Mutating a minibinder against a Helicobacter RelE/ParE family toxin

The starting design was a 77-residue minibinder that laid its third and fourth helices against a helical face of its target, a type II toxin-antitoxin system RelE/ParE family toxin from Helicobacter. All complexes were modeled, and all binding outcomes were predicted rather than measured.

Target sequence: MYKVEVTNKASKELDKIIESNPGRGRQIEILLYETLPNTPNPFALPNAKKLKSEENKYRWRVGNYRVIGEVYNNILTIEIIKIANRKDAY

Starting binder: MPENLTPEERRRVERIVAELRRLAAAGERRAAEELLERQGFSPKRAAYIAEAARNPRATGVLKYQLARLMERLRRAQ

On binder helix 3, Tyr48 nestled among target Ile18, Pro22, Arg26 and Glu29. On helix 4, Val61 rested on target Glu29 and Ile30, and Tyr64 on target Tyr33. Binder Arg45 and Arg68 formed salt bridges with target Asp15. Each round mutated the template, meaning the best binder so far.

1. Glutamate 51 to aspartate and glycine 60 to glutamine raised predicted affinity, and both entered the template. Glu51 had only grazed target Arg26, whereas the shorter Asp51 formed a salt bridge with it. Gln60 kept glycine's backbone hydrogen bond to target Glu34 and added packing against target Tyr33 and Glu34. Either mutation could account for the gain.

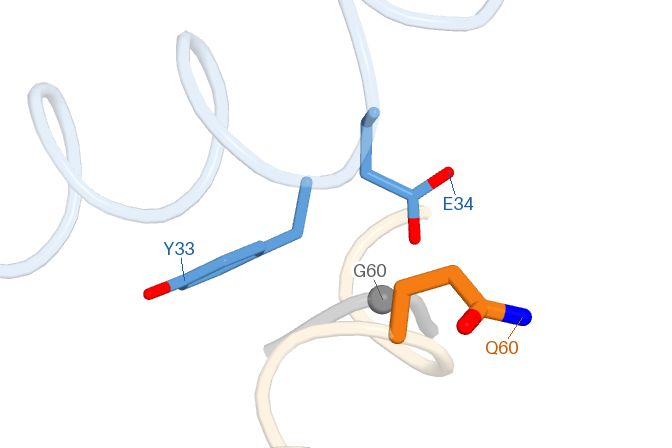
Glycine 60 to glutamine beside target Tyr33 and Glu34, with the old residue gray, the new orange and the target's blue. Throughout, dashed lines are the polar contacts of just the one model drawn; the description keeps to bonds found in a majority of the models.

2. With threonine 59 to leucine and tyrosine 64 to arginine, predicted affinity was far lower. On the template's helix 4, Thr59 made a backbone hydrogen bond to target Glu34, and Tyr64 hydrogen-bonded to target Ser11 and Tyr33. The variant could not be placed reliably, leaving the cause open.

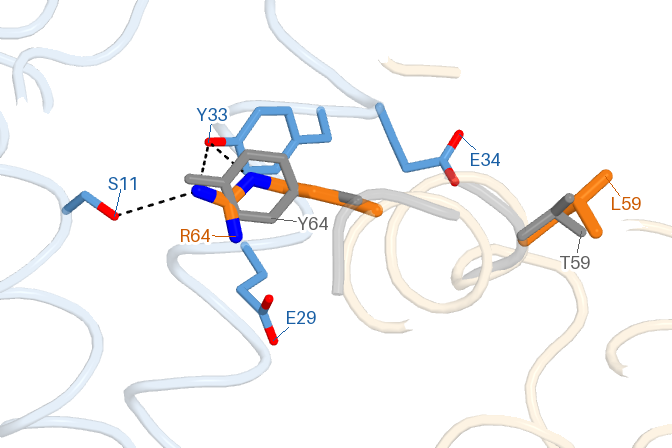
Tyrosine 64 to arginine and threonine 59 to leucine, with target Ser11, Tyr33 and Glu34.

3. Aspartate 51 to tryptophan plus threonine 59 to tyrosine was predicted to bind much more weakly. No dependable complex emerged. Replacing the partner of target Arg26 with a bulky neutral ring may have hurt, as may Tyr59.

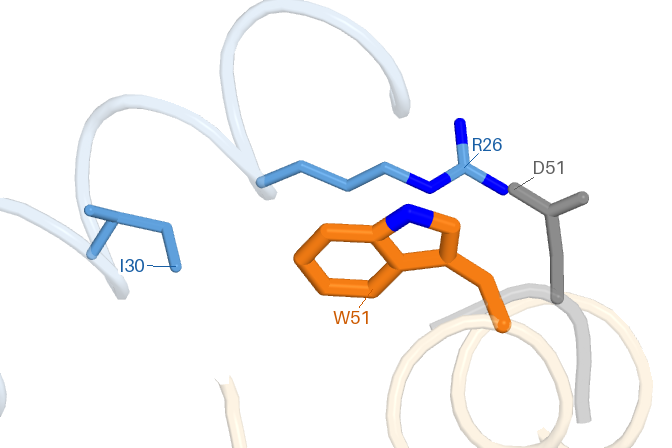
Aspartate 51 to tryptophan near target Arg26 and Ile30.

4. Aspartate 51 to asparagine and threonine 59 to asparagine lowered predicted affinity. The binding geometry was uncertain. Asparagine preserves aspartate's shape but lacks the charge that attracted target Arg26, a plausible cost that could not be separated from the mutation at 59.

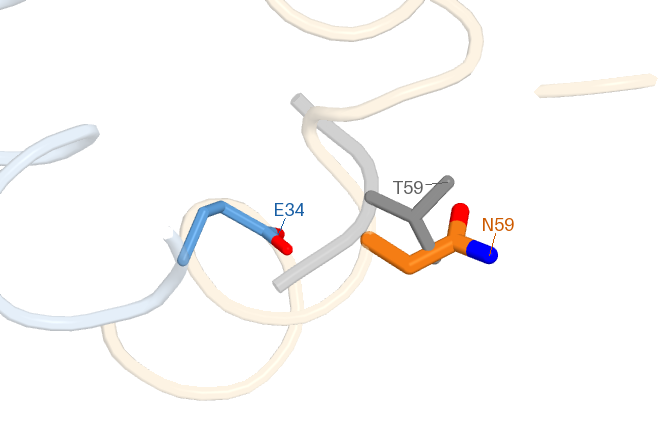
Threonine 59 to asparagine near target Glu34.

5. Glutamate 3 to leucine with tyrosine 64 to arginine gave weaker predicted binding. Leu3, in a loop, lost the salt bridge to target Lys3, while Arg64 reproduced tyrosine's contacts with target Ser11 and Tyr33. The missing charge pair may have mattered, but neither mutation was tested alone.

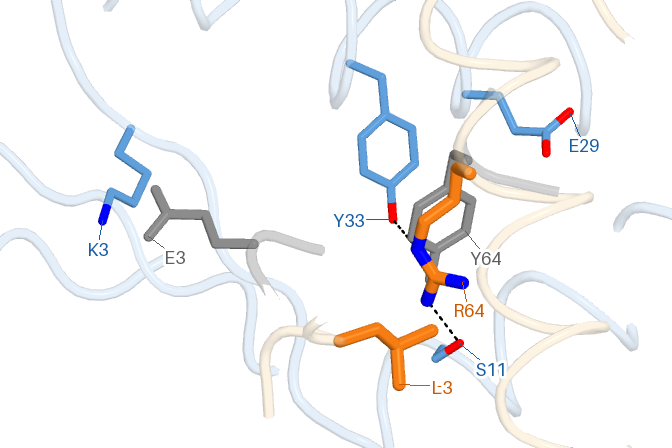
Tyrosine 64 to arginine and glutamate 3 to leucine, with target Lys3, Ser11 and Tyr33.

6. After glutamine 60 to arginine, predicted affinity was lower. Arg60 retained glutamine's contacts and added a hydrogen bond to the backbone of target Tyr33, but binder Thr59 lost its backbone bond to target Glu34. The longer side chain may have unsettled the start of helix 4.

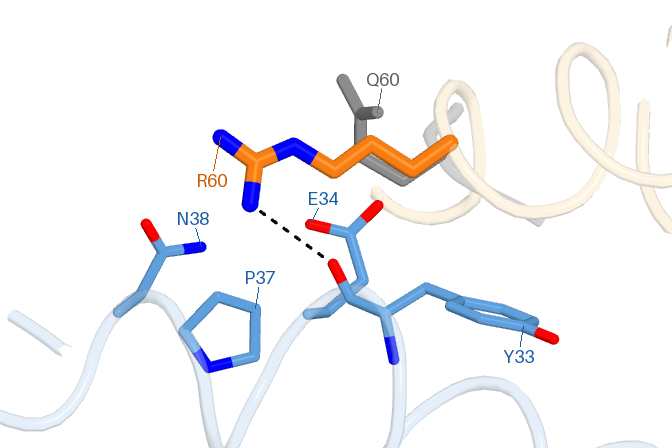
Glutamine 60 to arginine beside target Tyr33, Glu34, Pro37 and Asn38.

7. A variant combining proline 2 to serine, glutamine 65 to histidine and arginine 75 to alanine was predicted to bind more tightly and became the template. His65 preserved the hydrogen bond to target Glu29; positions 2 and 75 had no lasting contact before or after. Binder Val61 gained packing on target Tyr33, and Tyr64 on target Leu14. That perhaps outweighed losing the salt bridge to target Lys3 and the backbone bonds to target Glu34, though no single mutation could be credited.

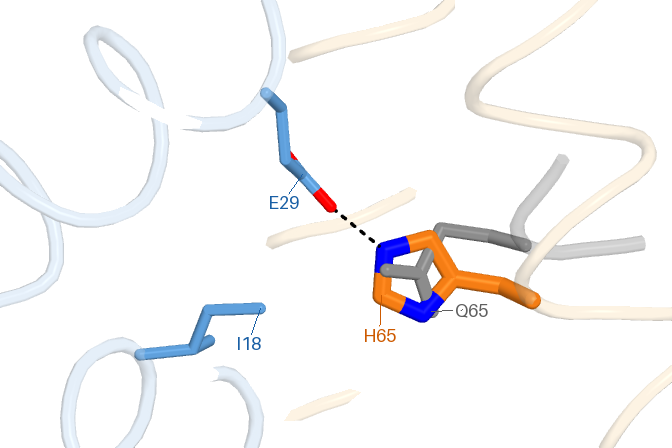
Glutamine 65 to histidine near target Ile18 and Glu29.

8. Arginine 45 to tyrosine and tyrosine 48 to tryptophan sharply reduced predicted affinity. Arg45 had paired with target Asp15 and Glu19, acids whose charge tyrosine cannot balance, and tryptophan may have crowded Tyr48's site. Without a trustworthy model of the complex, both explanations remained guesses.

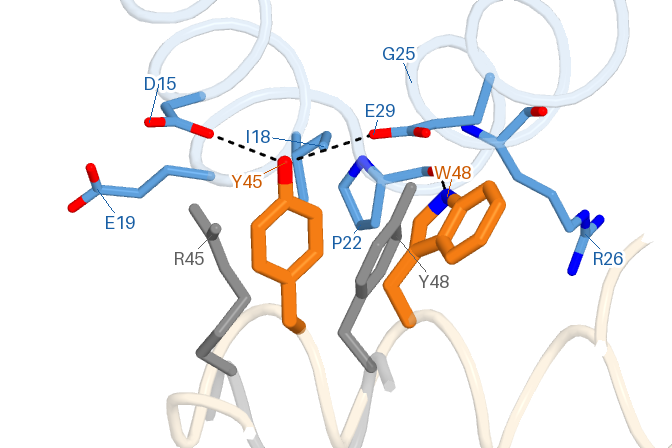
Tyrosine 48 to tryptophan and arginine 45 to tyrosine, with target Asp15, Glu19, Pro22 and Arg26.

9. Tyrosine 48 to lysine with arginine 68 to alanine was predicted to bind far more weakly. The variant had no well-defined position on the target. It lacked both the ring that covered target Ile18 and Pro22 and a charge paired with target Asp15, and either loss could have been costly.

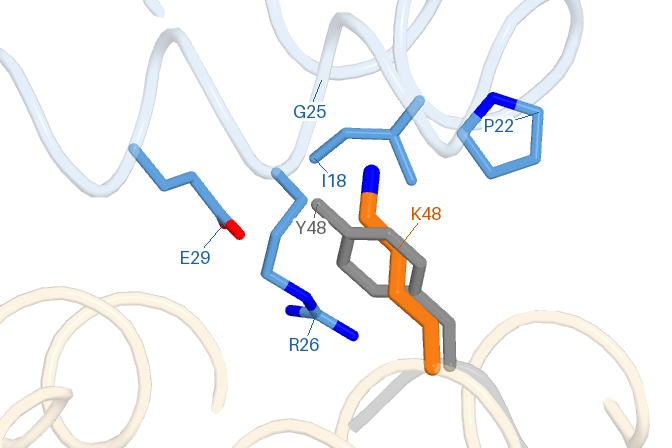
Tyrosine 48 to lysine, laid onto the earlier design's pose, with target Ile18, Pro22, Arg26 and Glu29.

10. Asparagine 55 to aspartate gave higher predicted affinity and was carried forward. This loop residue exchanged a hydrogen bond to target Glu34 for a salt bridge to target Arg26. Binder Ala52 also settled against that arginine, and Arg57 against target Ile30, although bonds to target Glu19 were lost. Extra negative charge apparently suited this basic spot.

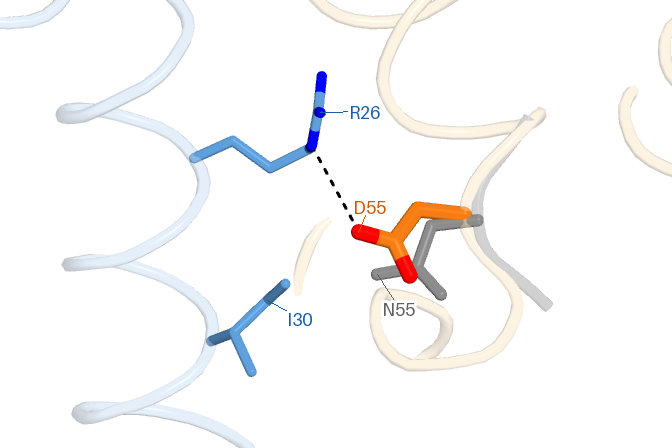
Asparagine 55 to aspartate near target Arg26 and Ile30, with the old binder laid onto the new pose.

11. Together, tyrosine 48 to histidine, aspartate 55 to glutamate and glutamine 60 to tyrosine left predicted affinity much lower. The modeled arrangement was too uncertain to interpret. Histidine's smaller ring may have failed to span target Ile18, Pro22 and Glu29, but the other mutations also altered interface residues.

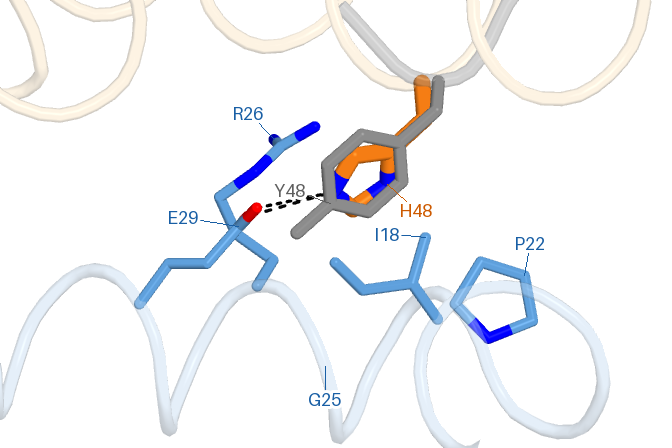
Tyrosine 48 to histidine among target Ile18, Pro22, Arg26 and Glu29.

12. Arginine 57 to isoleucine and histidine 65 to phenylalanine greatly weakened predicted binding. Arg57 had leaned on target Ile30, and His65 had hydrogen-bonded to target Glu29. The new contacts could not be established, but phenylalanine's ring cannot supply that bond, which may have contributed.

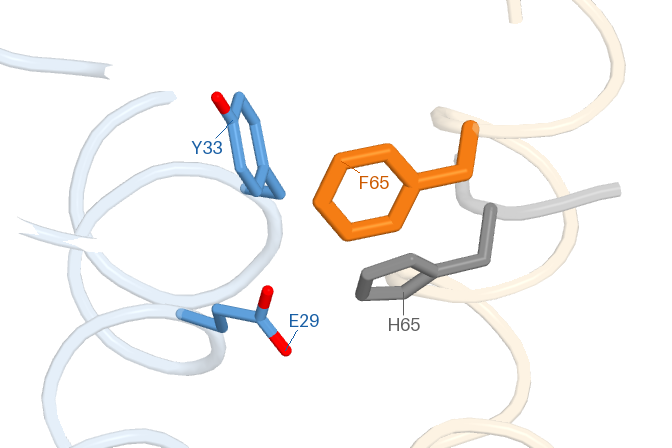
Histidine 65 to phenylalanine beside target Glu29 and Tyr33.

13. Tyrosine 48 to tryptophan alone made predicted affinity far lower. Trp48 occupied the same site and still bonded to target Glu29, but lost tyrosine's hydrogen bonds to the backbone of target Gly25 and Arg26. Binder Ala52 and Asp55 also let go of that arginine, suggesting that the larger ring disturbed the surrounding fit.

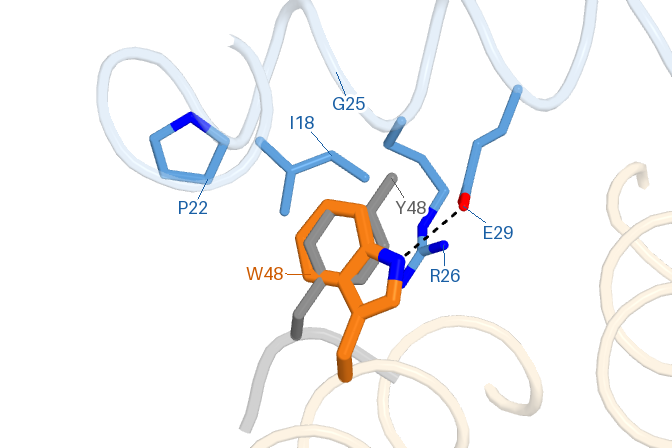
Tyrosine 48 to tryptophan among target Ile18, Pro22, Gly25, Arg26 and Glu29.

14. With alanine 58 to arginine and tyrosine 64 to leucine, the binder was predicted to bind more weakly. Leu64 still touched target Tyr33. Loop residue 58 left target Ile30 to lie against target Arg26 and pair with Glu29, while binder Asp51 and Asp55 lost their salt bridges. The new charge may have disrupted more than it added.

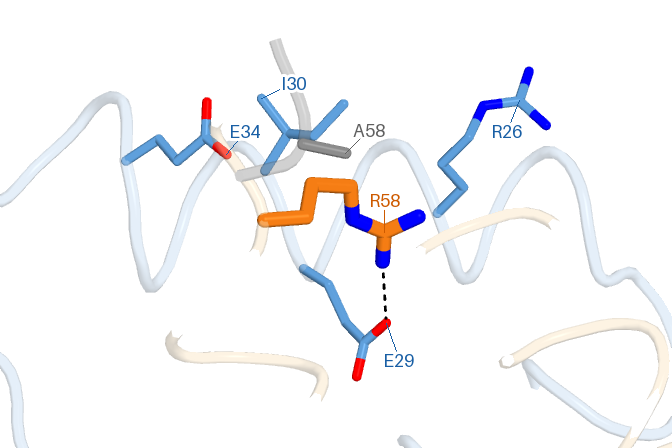
Alanine 58 to arginine near target Arg26, Glu29 and Ile30.

15. Lysine 44 to arginine left predicted affinity about the same, so the template stood. Where lysine had only brushed target Glu19, arginine formed a salt bridge from helix 3. Such pairs often gain little over contact with water, which might explain the result.

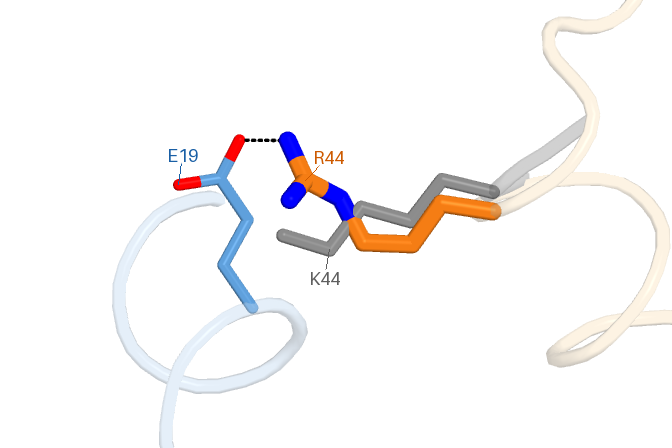
Lysine 44 to arginine beside target Glu19.

16. Alanine 58 to arginine by itself gave much lower predicted affinity. Arg58 again paired with target Glu29, but sat close to the like charge of target Arg26, which lost its packing with binder Tyr48 and Ala52. Repulsion and crowding were likely causes. The smaller drop in round 14 suggested that Leu64 had softened the damage.

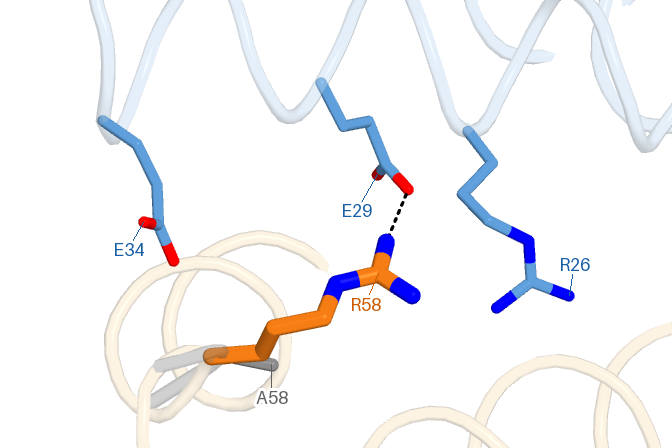
Alanine 58 to arginine near target Arg26, Glu29 and Glu34, with the old binder laid onto the new pose.

17. Alanine 58 to leucine and tyrosine 64 to arginine produced tighter predicted binding and a new template. Arg64 kept the packing on target Tyr33 and reached target Leu14, Asp15 and the Ser11 backbone, through packing, a salt bridge and a hydrogen bond respectively. Neutral Leu58 only skimmed target Arg26 and Ile30, and binder Asp55 lost its salt bridge. Since Arg64 had accompanied losses in rounds 2 and 5, the gain probably depended on Leu58 or the altered template.

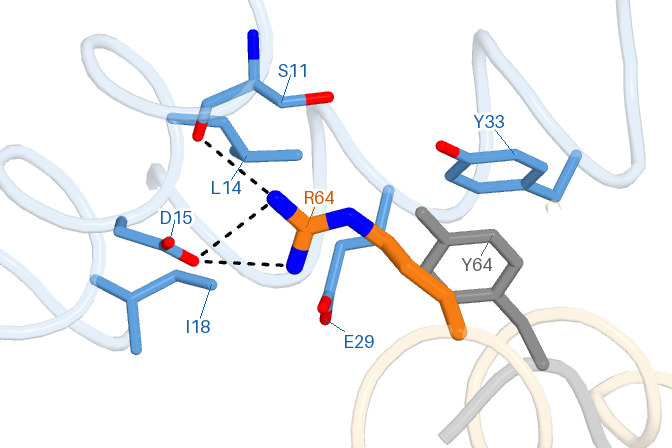
Tyrosine 64 to arginine among target Ser11, Leu14, Asp15 and Tyr33.

18. After arginine 64 to valine, predicted affinity was essentially unchanged, and the template kept arginine. Val64 held on to target Tyr33 but gave up target Ser11, Leu14 and Asp15. Arginine's additional contacts therefore seemed to bring little net benefit.

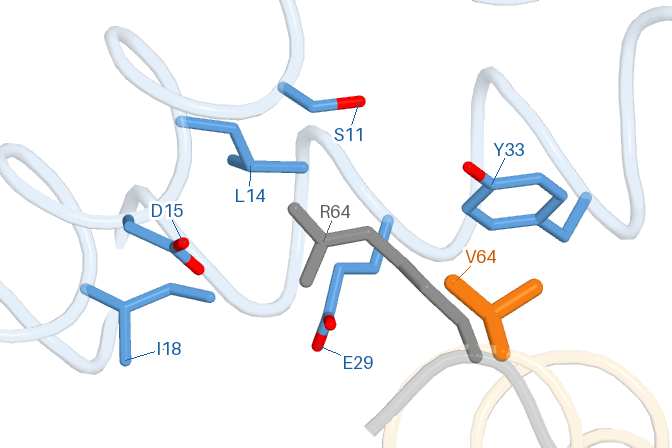
Arginine 64 to valine among target Ser11, Leu14, Asp15 and Tyr33.

The best design came from round 17 and was predicted to bind far more tightly than the start. It carried the new residues Ser2, Asp51, Asp55, Leu58, Gln60, Arg64, His65 and Ala75.

Final binder: MSENLTPEERRRVERIVAELRRLAAAGERRAAEELLERQGFSPKRAAYIADAARDPRLTQVLKRHLARLMERLRAAQ

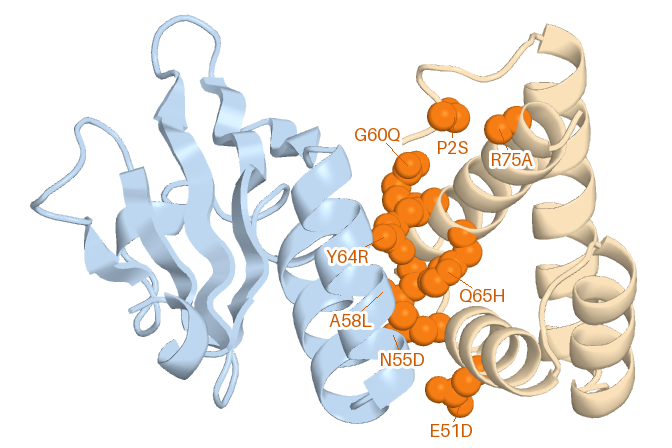
The final complex, with the target pale blue, the binder pale orange and side chains that differ from the start as orange spheres.

The predictions favor a binder anchored by Tyr48, whose ring fits among target Ile18, Pro22, Arg26 and Glu29 while the residue also makes hydrogen bonds. Around it they favor complementary charges: Arg45 and Arg68 toward the target's acidic Asp15 and Glu19 patch, and Asp51 and Asp55 near target Arg26. Of these four, only Asp55 was tested alone, and its salt bridge did not persist. On helix 4, the favored pattern is a hydrogen-bonding residue at 65 for target Glu29, with Gln60, Val61 and residue 64 packed around target Tyr33; arginine and valine served about equally at 64. The predictions argue against replacing Tyr48, putting arginine at 58 or 60, or adding a salt bridge at the expense of the fit around target Arg26.